Engineer: What surface of the target does the binder cover?

Analyst: A largely hydrophobic patch of strands and an adjoining loop on a Bacteroides T9SS type A sorting domain-containing protein. All structures and outcomes here are computational predictions, not experimental measurements.

Engineer: The target sequence is: MYYYHLQSYQTFNPAKGSTAINCYIPLETVNAYIQIYNTMGGMVLKLPIGTKGQNEIYVDTYKLPNGIYIYSLVTDGRLIDTKRMIIAN

The starting antibody Fv, numbered sequentially along each chain, is: VH: QVQLQQSGAEVKKPGESLKISCEASGYTFTDYWIGWVRQMPGKGLEWMGIIYPGDSDTRYSPPFQGQVTITADRSITTAYLEWSSLKASDTAMYYCARTLIPLLPGFFAPWGQGTLVTVSS VL: DIQMTQSPDSLAVSLGERATINCESSQTLYSSSNDLNYLAWYQQKPGQPPKLLISWGDIRLSGVPDRFSGSGSGTSFTLTISSLQAEDVAVYYCQQAVTDPITFGQGTRLEIK

A model of the two together, with the target as the first chain:
Amino acid sequence: MYYYHLQSYQTFNPAKGSTAINCYIPLETVNAYIQIYNTMGGMVLKLPIGTKGQNEIYVDTYKLPNGIYIYSLVTDGRLIDTKRMIIAN
Amino acid sequence: QVQLQQSGAEVKKPGESLKISCEASGYTFTDYWIGWVRQMPGKGLEWMGIIYPGDSDTRYSPPFQGQVTITADRSITTAYLEWSSLKASDTAMYYCARTLIPLLPGFFAPWGQGTLVTVSS
Amino acid sequence: DIQMTQSPDSLAVSLGERATINCESSQTLYSSSNDLNYLAWYQQKPGQPPKLLISWGDIRLSGVPDRFSGSGSGTSFTLTISSLQAEDVAVYYCQQAVTDPITFGQGTRLEIK
């Protein structure tokens, strides 16, 4: 049985980026990505996840305008989960 | 710039075949679904079906299943809507539209300009 | 199938005034797993294709004036135009994206009073 956990939160550690995304990647997964979209549906970031199991992925968002974004966990070409996040630099 | 350019208006007789096109540009064609929406004169919007050009996964709304064929040609980044035998009741405006989010069938942006199909004897 | 019902079918609003359009779905459009509402609002001006205004119930697309806002959750949603402009004369549609077949509301015609 697989389960995925996808959440984001703001960080205040400049060395690690302004946003962190938590996810769990099953051991049998070959490819995993976090894909981040603006409100126009344009992909602004595509972040590979190289580690299986629990991940905390720091995202450098300071070059992105503040506002609402949609982000997705994609594994092995399948959309696993989609969530809303706020970028407030 | 993401654009969907549709083929021009058609005037046809009942029983004739027709294939109208939707040429996509400005994005990765195989990453997004393309849908077709009918708007009969003076009426609202009806979802006809949708195709994922990446693998040709195609889904139809029940009233249109078996009535039209939706296809895509990845080499020219074009989706098609086809009738083998038109009926007068097929008279309508036909829109293609891209889904907003890759992989996710759902909301539509942008839309093509529309193709007016008129079928009369 | 999820039935989408808009109210009113038409309305007339004076320039600069607030316009409110409601949309009801026969089933919930809210997903508790990701806290999203699978509801969109479209504007269609005469002779033009529909234009997506609001996604996910309340997210305005870039380039859409901030006088447009979406609200609601579950089965009841509202599109609000806070100060009507002449260019806002159109038919407005809501749309669910929860399940196939994708369905639209019947449309609401908005006119200047």

Each design is compared with the template, the best so far. What's VL I59E likely to do to binding?

Analyst: Likely diminish it sharply. VL Ile59 nestles against target Thr39, Ile68 and Arg84, while the glutamate design cannot be placed confidently. Despite the nearby arginine, this spot seems to need nonpolar bulk.

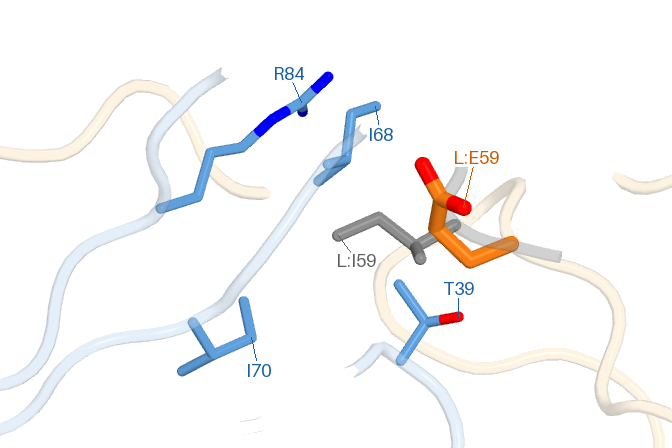
VL I59E near target Thr39, Ile68, Ile70 and Arg84, with the old side chain gray, the new one orange and target residues blue. Here and below, any dashes link polar atoms that lie close in one sampled model; the text goes by what most predictions agree on, which may be fewer bonds.

Engineer: True or false: VH P102M with VL L36Q changes binding very little.

Analyst: False; predicted binding deteriorates badly. VH Pro102 rests on target Tyr37 and VL Leu36 on target Thr82, but the mutant's pose is uncertain. Losing proline's rigidity or leucine's nonpolar surface could be responsible.

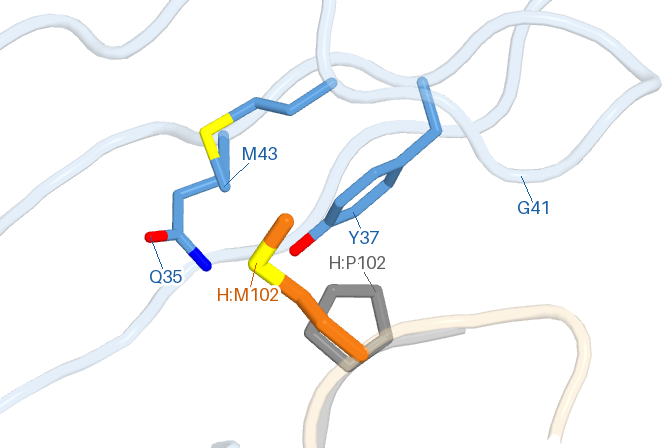
VH P102M, overlaid on the template's pose, with target Gln35, Tyr37, Gly41 and Met43.

Engineer: Is VL L61R an improvement?

Analyst: No, it's a predicted step backward. VL Leu61 lies against target Met40, and arginine yields no reliable pose. A charge probably suits that greasy neighbor poorly.

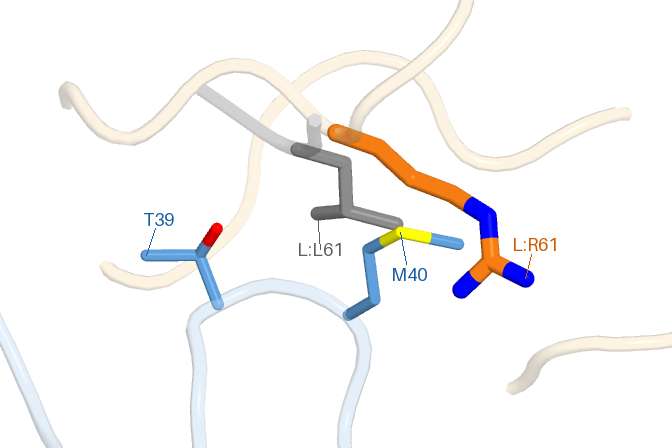
VL L61R with target Thr39 and Met40.

Engineer: True or false: VL S62I would favor binding.

Analyst: False; binding is expected to stay about the same. Serine and isoleucine both contact target Met40, so extra hydrophobic bulk apparently adds little here.

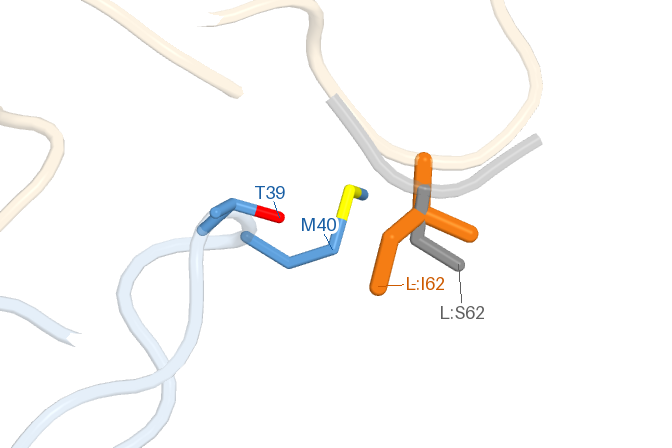
VL S62I with target Thr39 and Met40.

Engineer: What's VH P102Q/L103M likely to do?

Analyst: Likely weaken binding greatly. The original CDR-H3 pair covers target Tyr37 and Val74; the new pair leaves the binder's placement unresolved. More flexible residues may fit less snugly, though neither can be blamed alone.

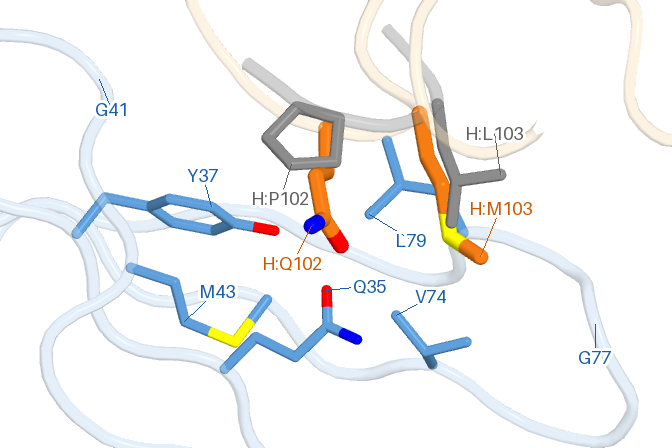
VH P102Q/L103M with target Gln35, Tyr37, Gly41, Met43, Val74, Gly77 and Leu79.

Engineer: True or false: VL R60E changes binding very little.

Analyst: True, as modelled. Either residue only grazes target Thr39, which may be why reversing the charge is tolerated.

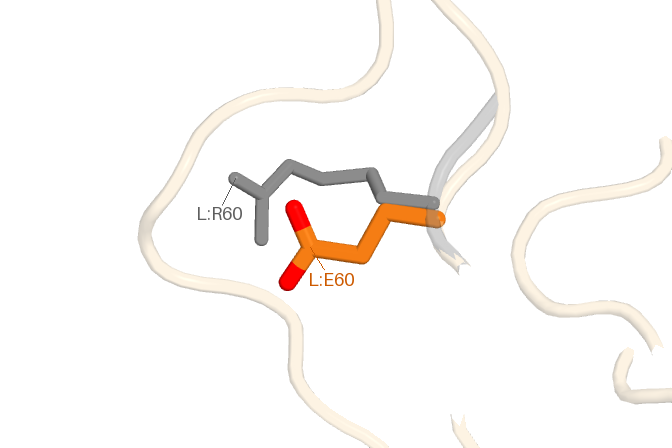
VL R60E, with no target residue near enough to be drawn.

Engineer: Does VL D58S improve on the template?

Analyst: No, predicted binding falls. VL Asp58 forms a salt bridge with target Arg84. Neutral serine cannot supply that pairing, and no dependable pose emerges.

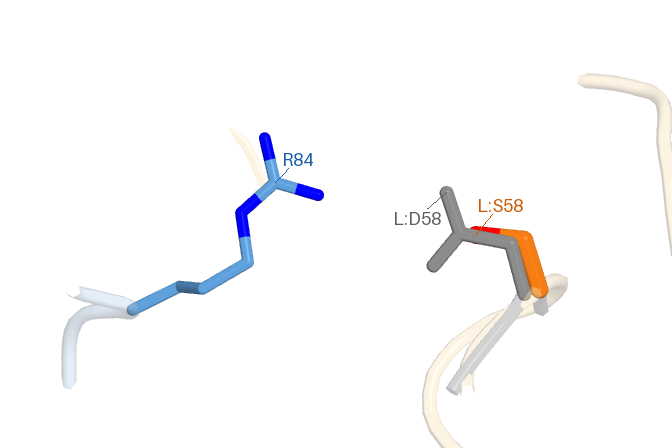
VL D58S with target Arg84.

Engineer: True or false: VL R60G/S62T would favor binding.

Analyst: False; computed binding is essentially unaffected. VL Gly60 skims target Thr39 as arginine does. VL Thr62 keeps the contact with target Met40 and adds hydrogen bonds to Thr39, including a backbone one. These may merely replace bonds to water.

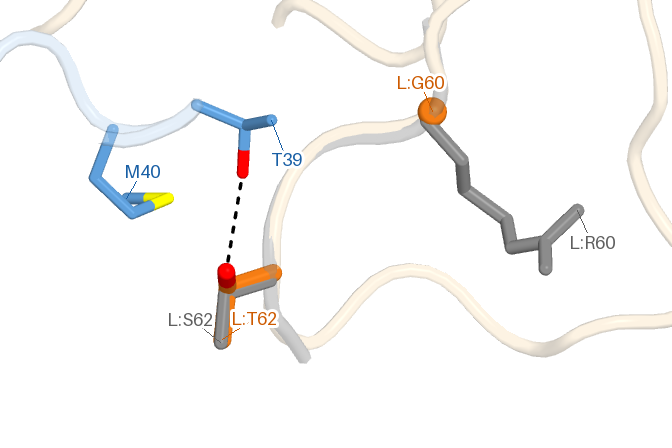
VL R60G/S62T with target Thr39 and Met40.

Engineer: What's VH I101L likely to do?

Analyst: Likely enhance binding, so it enters the template. Both isomers lean on target Tyr37, and the contacts alone don't explain the gain. Leucine branches farther from the backbone and may fit the ring better.

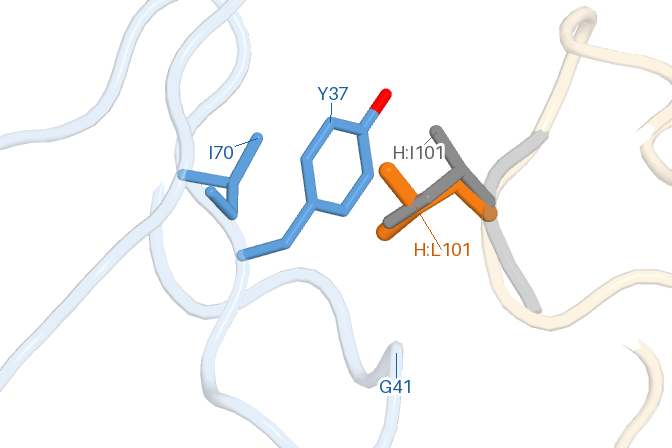
VH I101L with target Tyr37, Gly41 and Ile70.

Engineer: True or false: VH P102E changes binding very little.

Analyst: False; predicted binding drops steeply. Proline sits against target Tyr37, whereas glutamate gives no trustworthy pose. It may loosen the loop while bringing charge to a nonpolar contact.

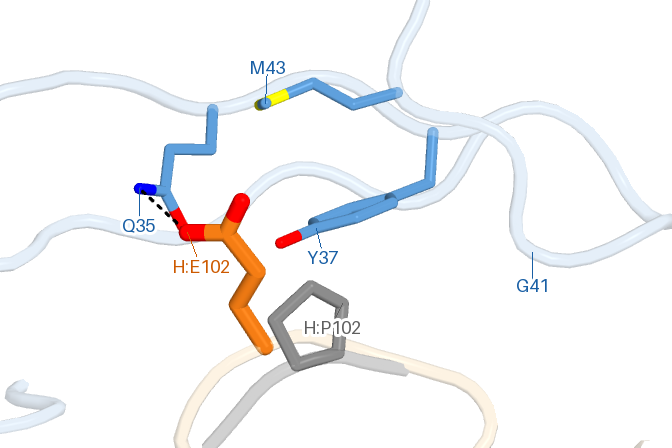
VH P102E with target Gln35, Tyr37, Gly41 and Met43.

Engineer: Is VL D58Y an improvement?

Analyst: No, it's a large predicted setback. Tyrosine cannot reproduce aspartate's salt bridge to target Arg84, and the modelled arrangement becomes uncertain. Together with serine, it suggests that the negative charge matters; the ring may also crowd the site.

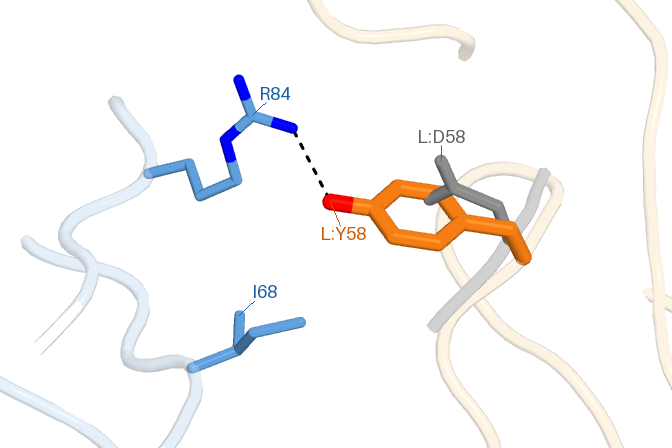
VL D58Y with target Ile68 and Arg84.

Engineer: True or false: VH A109F would favor binding.

Analyst: True, by prediction, and it joins VH I101L in the template. Alanine makes no lasting contact, while phenylalanine reaches target Met40. Aromatic rings pair well with methionine's sulfur-bearing side chain, which plausibly explains the gain.

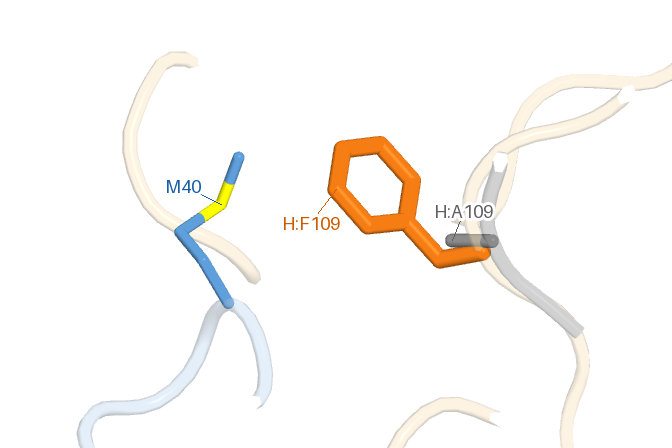
VH A109F with target Met40.

Engineer: What's VH P102E likely to do on this updated template?

Analyst: Likely diminish binding, though less severely than before. This time glutamate has a defined pose: it keeps proline's contact with target Tyr37, adds a backbone hydrogen bond there, hydrogen-bonds to Gln35 and touches Met43. Those additions apparently don't make up for losing proline's rigid ring.

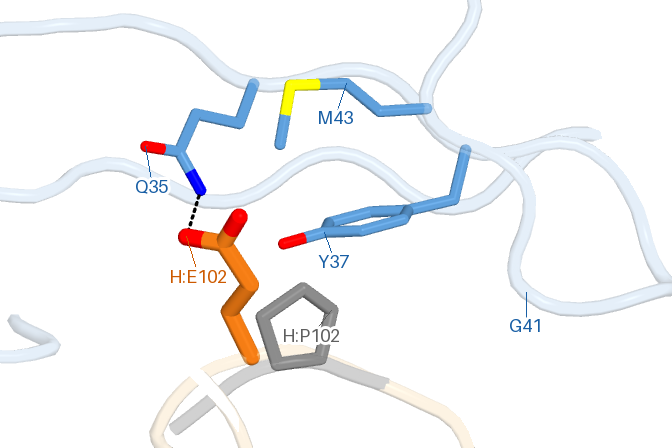
VH P102E with target Gln35, Tyr37, Gly41 and Met43.

Engineer: True or false: VH Y32M changes binding very little.

Analyst: False; modelled binding deteriorates. VH Tyr32 hydrogen-bonds to the backbone of target Gly41, which methionine only brushes. Glycine offers no side chain to grip, so a partner for its backbone seems valuable.

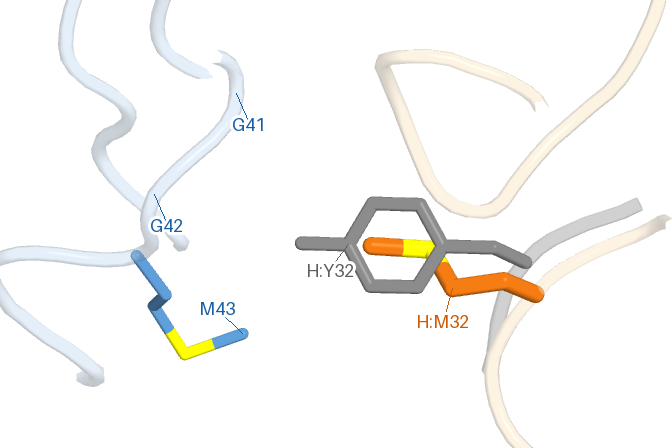
VH Y32M with target Gly41, Gly42 and Met43.

Engineer: Is VH L104D with VL N34S an improvement?

Analyst: Yes, a predicted improvement, and both are carried forward. VH Asp104 contacts target Leu79 just as leucine does. VL Asn34 hydrogen-bonds to the backbone of target Thr82 and lies against Lys83, whereas serine makes only glancing contact with Asp81, Thr82 and Lys83. The contacts don't account for the gain, and neither mutation can be credited alone.

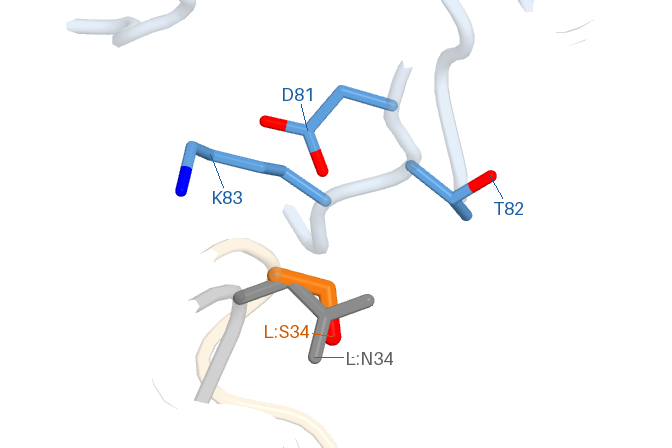
VL N34S with target Asp81, Thr82 and Lys83.

Engineer: True or false: VH D104L/F109V would favor binding.

Analyst: False; it is predicted to disfavor binding strongly. The restored VH Leu104 still meets target Leu79, but VH Val109 loses phenylalanine's hold on target Met40. That fits the earlier gain from A109F, although the reversion at 104 may contribute too.

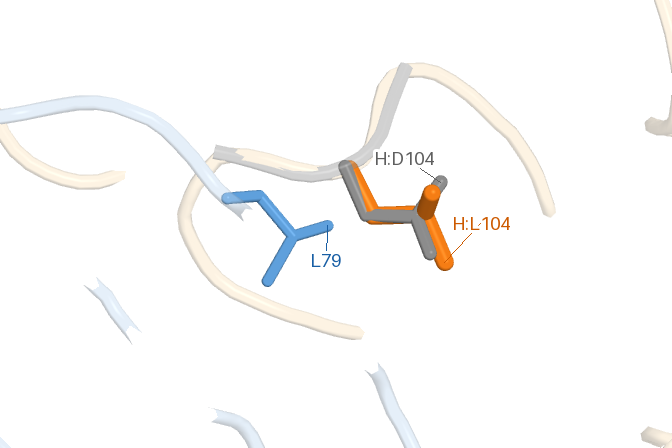
VH D104L with target Leu79.

Engineer: Which design comes out best overall?

Analyst: The one with VH I101L/L104D/A109F and VL N34S. It has a confidently modelled interface and is predicted to bind far better than the start.

Its sequence is: VH: QVQLQQSGAEVKKPGESLKISCEASGYTFTDYWIGWVRQMPGKGLEWMGIIYPGDSDTRYSPPFQGQVTITADRSITTAYLEWSSLKASDTAMYYCARTLLPLDPGFFFPWGQGTLVTVSS VL: DIQMTQSPDSLAVSLGERATINCESSQTLYSSSSDLNYLAWYQQKPGQPPKLLISWGDIRLSGVPDRFSGSGSGTSFTLTISSLQAEDVAVYYCQQAVTDPITFGQGTRLEIK

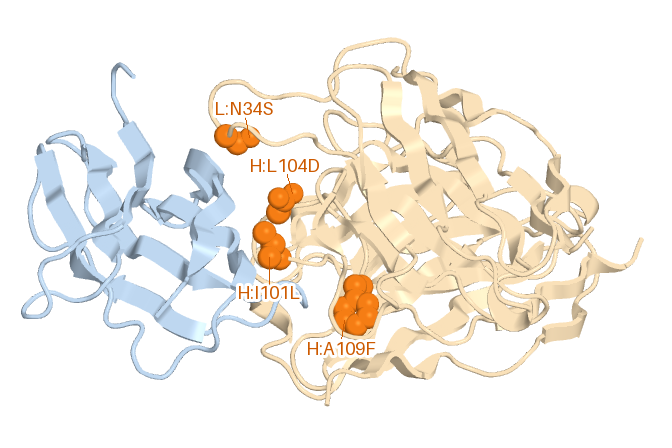
The whole final complex, with the target pale blue, the binder pale orange and side chains that differ from the start as orange spheres.

Engineer: What does this target want from a binder?

Analyst: The predictions favor nonpolar cover held by specific polar contacts. Target Tyr37 is best served by leucine at VH 101 and proline at VH 102. Target Met40 favors an aromatic ring at VH 109 and leucine at VL 61, and the Thr39, Ile68 and Arg84 patch suits isoleucine at VL 59. Keep VL Asp58 for target Arg84 and VH Tyr32 for the backbone of target Gly41.

VH Leu100 and Leu103 and VL Leu36 and Trp56 add packing, though their individual worth is unknown, and VH Asp104 and VL Ser34 are supported only as a pair. VL 60 and 62 tolerate change without predicted gain. Avoid glutamate at VL 59, arginine at VL 61, removing the charge at VL 58 and replacing VH Pro102, even for extra hydrogen bonds.